# Side-chain swaps in a minibinder for a Tachysurus lectin

The starting design is a 67-residue minibinder, built from strands and a helix, that finds no reliable position on its target, a jacalin-type lectin domain-containing protein from Tachysurus. All structures and binding effects described here are computed rather than measured.

Target sequence: MTSIREVGGTGGKPFNFNGIETGTLLKRIQVWEGDSQIKAVMVWLTDDRSEQFGVMAGSQREFTFEKDEIFTSLSLWPDEDGTHLGAIKFTTNVGNQFYASMKSGTLQAEVKVDVATGKCIGIQGRSGAAINSFGFIMVKMLSA

Starting binder: KTYETKTKIEIEELKDGSYDAKIEAAVREVGEKKIKAAEVLVLYFSKEELEGVEDFANSFVQWLINQ

Each variant is compared with the baseline, the best design up to that point.

## E39H+F56L+F60Y

Binder E39 lies in the third strand, and F56 and F60 in the helix, none with a definable target partner. Predicted binding is weaker. The pose remains uncertain, so contacts cannot explain the loss.

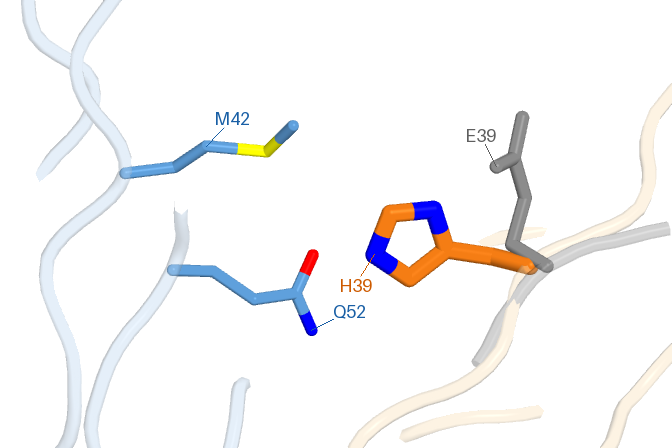
E39H near target M42 and Q52, with the old binder laid onto the new pose (old side chain gray, new orange, target residues blue). Throughout, dashed lines are the polar contacts of just the one model drawn; a bond that most other predictions lack is treated as absent in the text.

## V61I

This swap lengthens a binder helix residue that has no established contacts. Predicted binding is essentially unchanged, and the binder still has no settled placement.

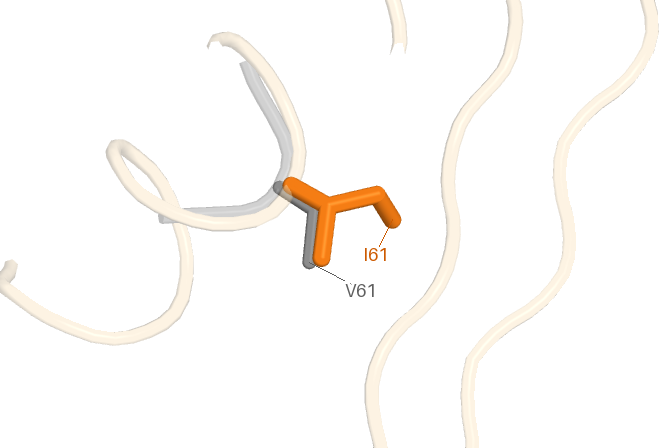
V61I, with no target residue close enough to draw.

## E39N+L41Y+Q67S

Two swaps alter the binder's third strand and one its C-terminus, all at positions without known partners. The variant is predicted to bind worse. With neither pose dependable, the cause is unclear.

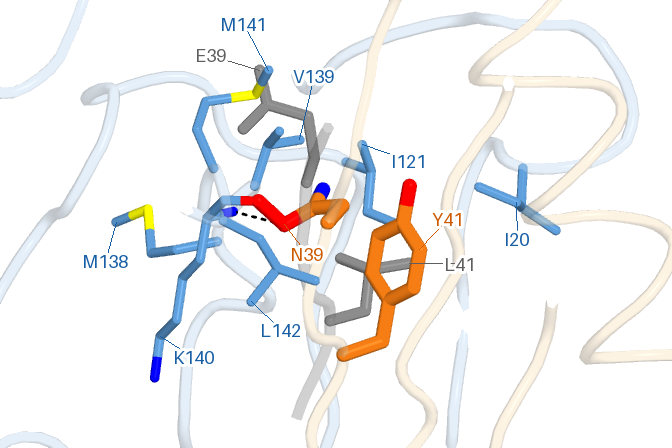
E39N and L41Y beside target I20, I121 and M138 through L142.

## A38Y+Y44E+F60V

Binder A38 and Y44 in the third strand and F60 in the helix likewise have no assignable contacts. Together, the swaps weaken predicted binding. Again, no trustworthy pose emerges to suggest why.

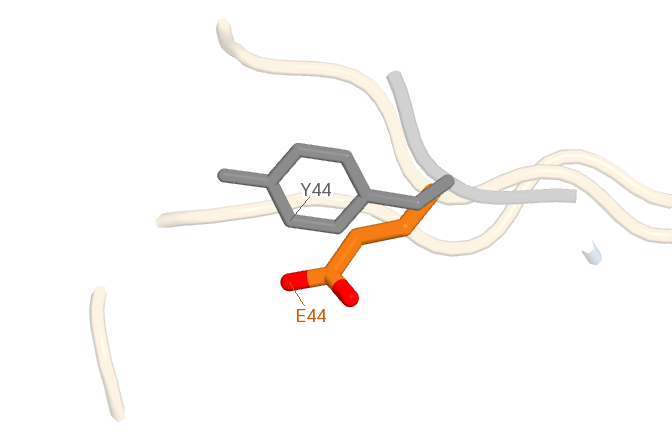
Y44E, with the old binder laid onto the new pose and no target residue in range.

## Y44K

Here binder Y44, still without a defined partner, becomes a flexible, positively charged lysine. Predicted binding is much stronger, and this variant becomes the baseline.

The binder now has a well-defined pose. K44 forms a salt bridge with target E6 and a backbone hydrogen bond to target Q124. The charge pair, which tyrosine cannot make, plausibly helps fix the strand in place.

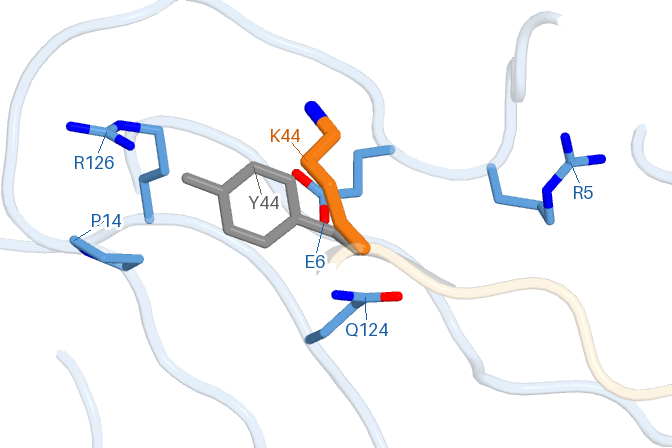
Y44K among target R5, E6, P14, Q124 and R126.

## E39Y

In the baseline, binder E39 forms a salt bridge with target K119 and rests against target V139. With tyrosine there, the design is predicted to bind worse. The ring reaches target T117, V139, K140 and M141, but in this setting the broader contact apparently does not repay the lost charge pair.

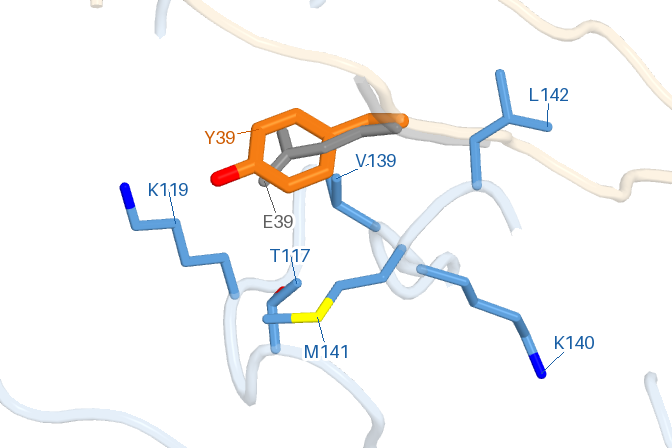
E39Y with target T117, K119 and V139 through L142.

## V40E+V42E

Both binder valines belong to the third strand. V40 shares a backbone hydrogen bond with target K140 and touches target L142, while V42 lies against target R5. Predicted binding is stronger with the two glutamates, and both are carried forward.

E40 keeps its predecessor's contacts and adds packing against target K140. E42 forms salt bridges with target R5 and K140. Acidic side chains likely suit this basic patch, although the pair of swaps leaves the share of each unresolved.

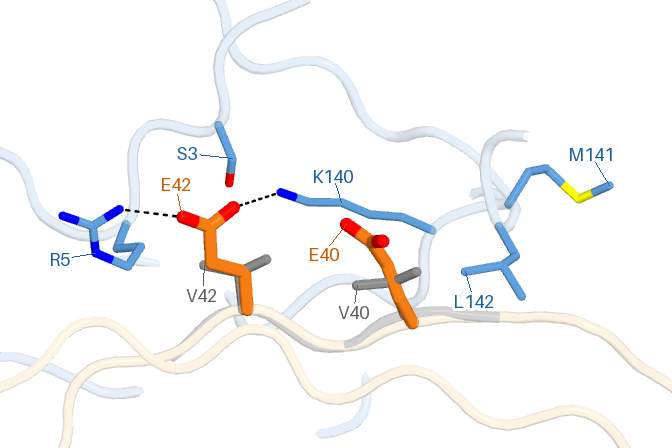
V40E and V42E facing target S3, R5, K140, M141 and L142.

## E42M

Binder E42, which bridges target R5 and K140, becomes an uncharged methionine. The variant is predicted to bind much worse. M42 still leans on R5, but both salt bridges vanish, suggesting that charge matters more here than nonpolar contact.

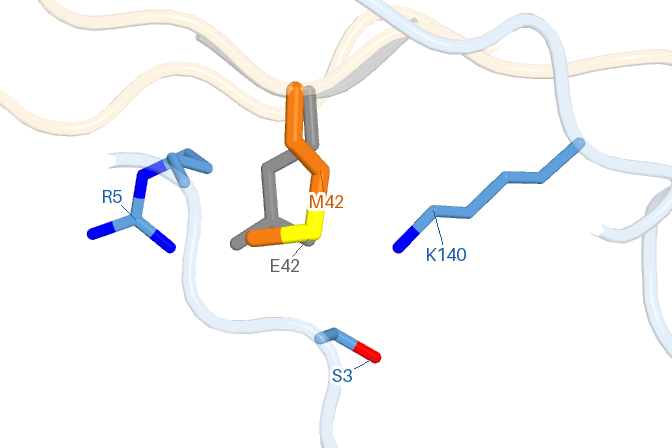
E42M beside target S3, R5 and K140.

## E39Y+L43I+S59A

Binder E39 pairs with target K119, nearby L43 grazes target R5, N16, Q124 and I137, and S59 in the helix touches target I20. Predicted binding is far weaker.

I43 sits against target N16 and I137, and A59 retains the I20 contact. Y39 again trades its salt bridge for packing. That trade is a likely contributor, though the other swaps cannot be cleared.

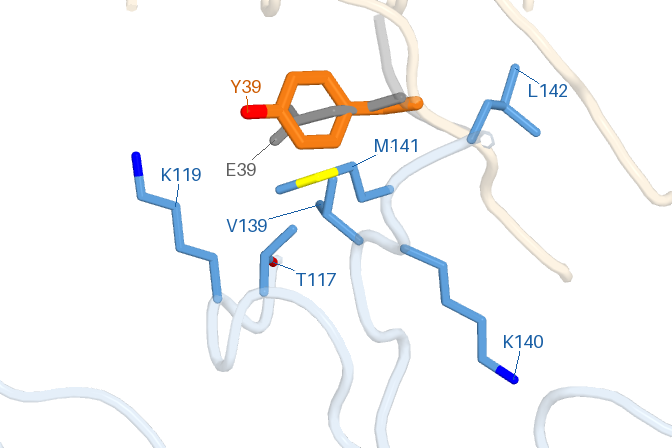
E39Y from the triple variant, with target T117, K119 and V139 through L142.

## E39Y

The swap of binder E39, partner of target K119 and V139, now comes alone on the baseline carrying E40 and E42. This design is predicted to bind much worse. Tyrosine covers target T117 and V139 through M141 as before, so it can cause a large loss by itself, probably by giving up the K119 salt bridge.

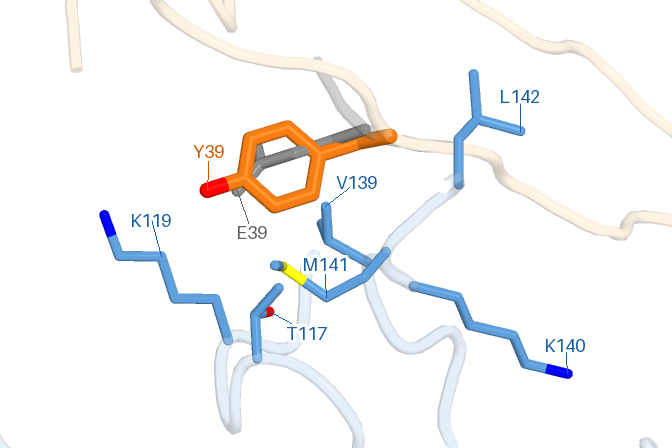
E39Y alone, near target T117, K119 and V139 through L142.

## K15E+L43I+K44Y

Binder K15 is a loop residue with no lasting target contact, and L43 only brushes the surface. K44 shows its backbone hydrogen bond to target Q124 in this baseline, but no steady salt bridge. The swaps leave predicted binding far weaker.

E15 makes no stable contact, and I43 meets target N16 and I137. Y44 keeps the Q124 bond and lies against target R5, E6 and Q124, while binder E42 gains hydrogen bonds to target S3 and Q124. These additions do not explain the decline. Removing the positive charge near target E6 is a plausible cause, given the earlier effect of Y44K.

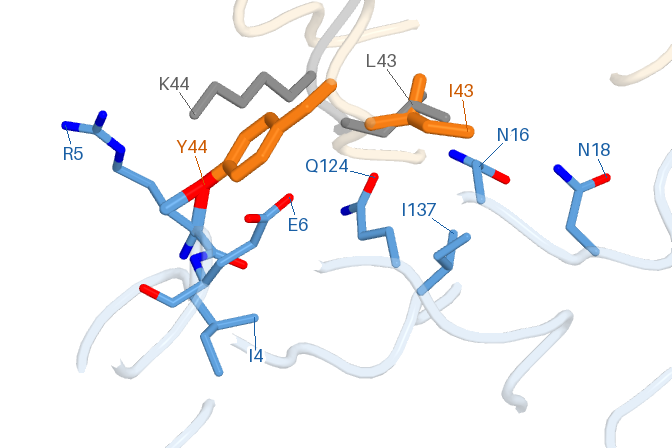
K44Y and L43I with target R5, E6, N16, Q124 and I137.

## E51K

This swap reverses the charge of a binder helix residue that does not regularly touch the target. Predicted binding stays about level. The lysine also finds no partner, which probably accounts for the indifference.

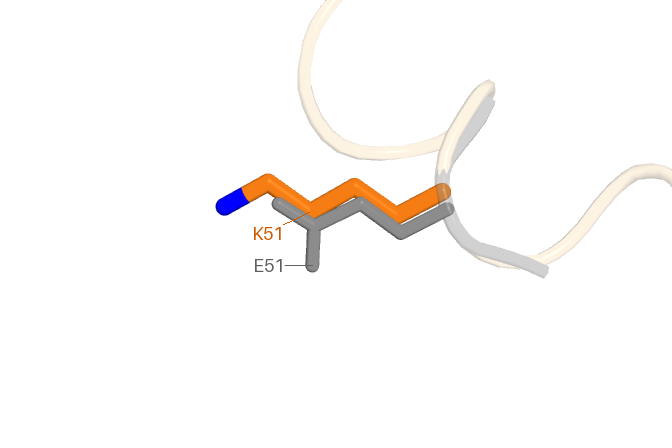
E51K, with no target residue near enough to show.

## D20E+E39R+W63Y

Binder D20, in the second strand, forms a salt bridge with target R5, as E39 does with target K119. W63 in the helix contacts target I20, G23, L25, I121 and V139 and hydrogen-bonds to the backbone of target T24. The variant is predicted to bind far worse.

It no longer has a reliable pose. Arginine may be repelled by K119, but with three interface positions changed, no single swap can be blamed.

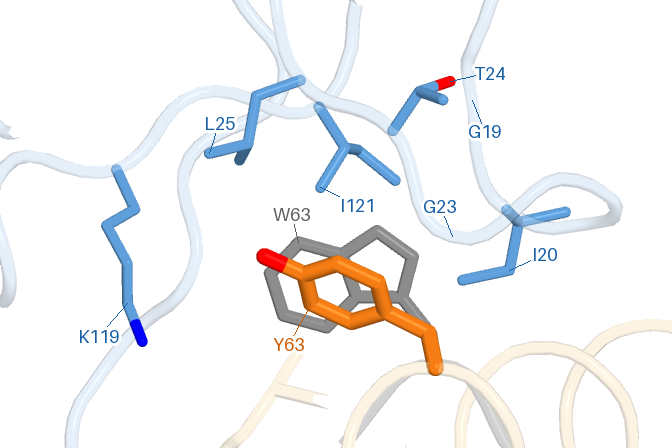
W63Y near target I20, G23, T24, L25 and I121, with the variant laid onto the earlier pose.

## E42A

Binder E42, the partner of target R5 and K140, is cut back to a methyl group. Predicted binding is weaker. A42 touches only target S3. Small and large neutral replacements both fall short, which supports a role for the negative charge, although the contacts do not show why methionine costs more.

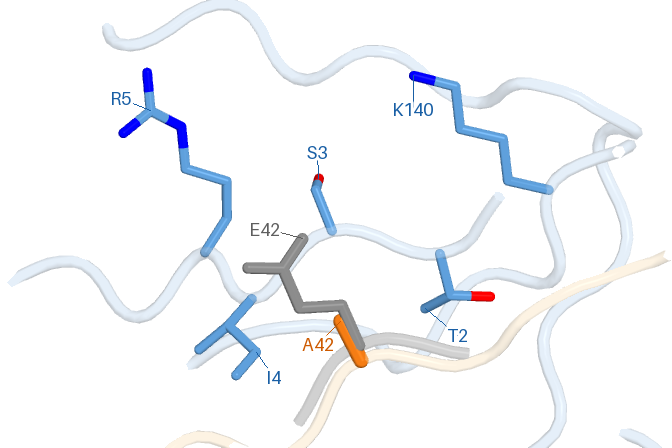
E42A beside target T2 through R5 and K140.

## I35N

Binder I35, a loop residue without persistent target contacts, becomes polar. The design is predicted to bind about as well as the baseline. N35 also stays unengaged, so this position seems peripheral.

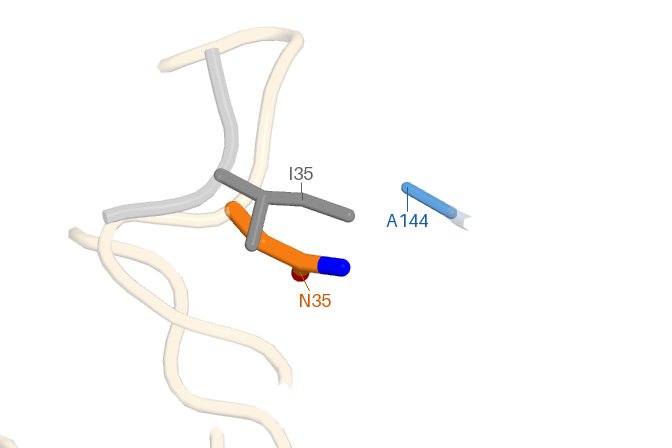
I35N near target A144.

## S18T+E39Y+W63F

Binder S18, in the second strand, has no steady partner. E39 pairs with target K119, and W63 covers the patch around target I20 and hydrogen-bonds to the T24 backbone. Predicted binding is stronger, and all three swaps enter the baseline.

T18 reaches target P14, and Y39 again exchanges its salt bridge for contact with target T117 and V139 through M141. F63 keeps target I20, G23 and L25 but loses tryptophan's other contacts. Elsewhere, binder D16 gains a salt bridge with target R126, L41 meets target I20, and L43 packs against target I137.

A small reseating of the binder may outweigh the lost bonds. Since E39Y alone is unfavorable, the gain appears to depend on one or both companion swaps.

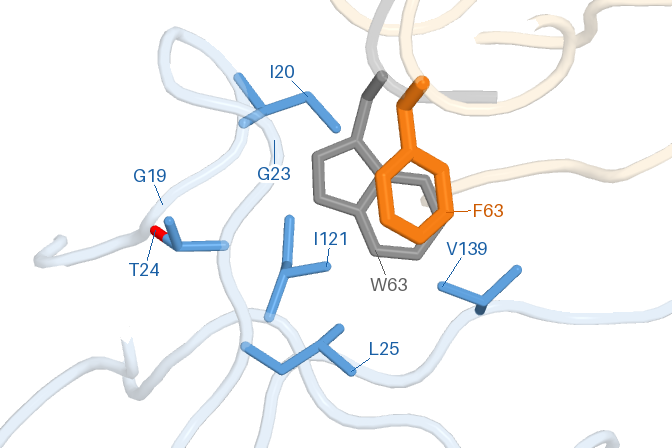
W63F against target I20, G23, T24, L25, I121 and V139.

## E40P+F63E

Binder E40 touches target K140 and shares a backbone hydrogen bond with it, while F63 lies on target I20, G23 and L25. This variant is predicted to bind much worse.

The defined pose is lost. Proline lacks the amide hydrogen used in strand pairing, and glutamate brings charge to a nonpolar patch. Either could be responsible.

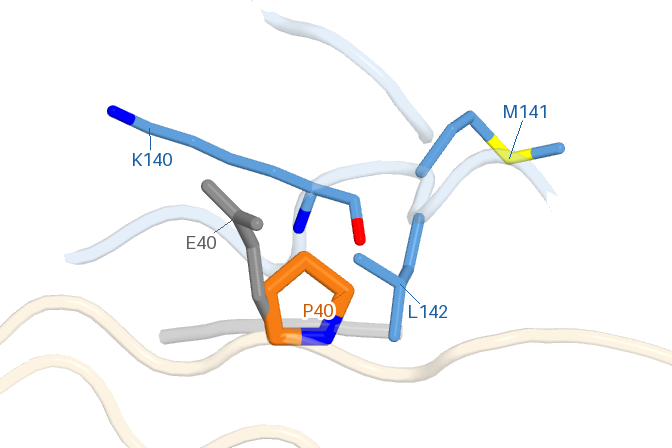
E40P beside target K140, M141 and L142, with the variant laid onto the earlier pose.

## The resulting design

The best design carries S18T+E39Y+V40E+V42E+Y44K+W63F. It has a confidently modelled interface and is predicted to bind far better than the start.

Final binder: KTYETKTKIEIEELKDGTYDAKIEAAVREVGEKKIKAAYELELKFSKEELEGVEDFANSFVQFLINQ

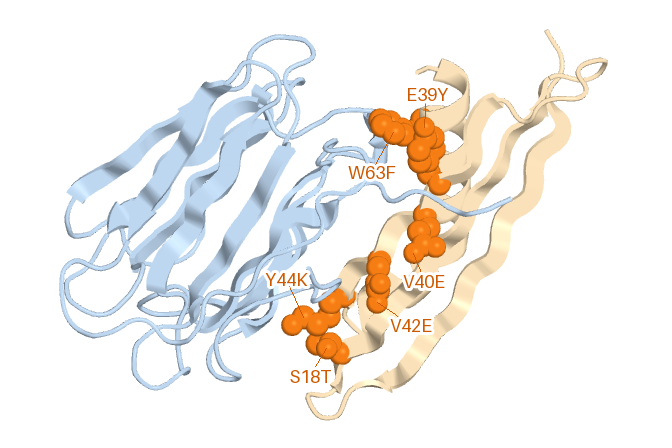
The final complex, with the target pale blue, the binder pale orange and side chains that differ from the start as orange spheres.

## What this target wants

The predictions favor a binder strand that pairs with the target's backbone, through A38 with target L142 and E40 with target K140. Along that strand, the clearest preferences are lysine at 44 near target E6 and glutamate at 42 near target K140 and R5. Binder D20 and D16 add salt bridges to target R5 and R126.

Nonpolar side chains complete the modelled interface. Binder L41, F56, F60 and F63 gather around target I20, while L43 covers target I137. At binder position 39, glutamate is favored over a lone swap to tyrosine, which appears in an improved design only alongside T18 and F63.

The predictions argue against neutral replacements at binder position 42 and, less directly, against losing the lysine at 44, proline at 40 or charge at 63. The swaps at 35 and 51, away from steady contact, make little difference.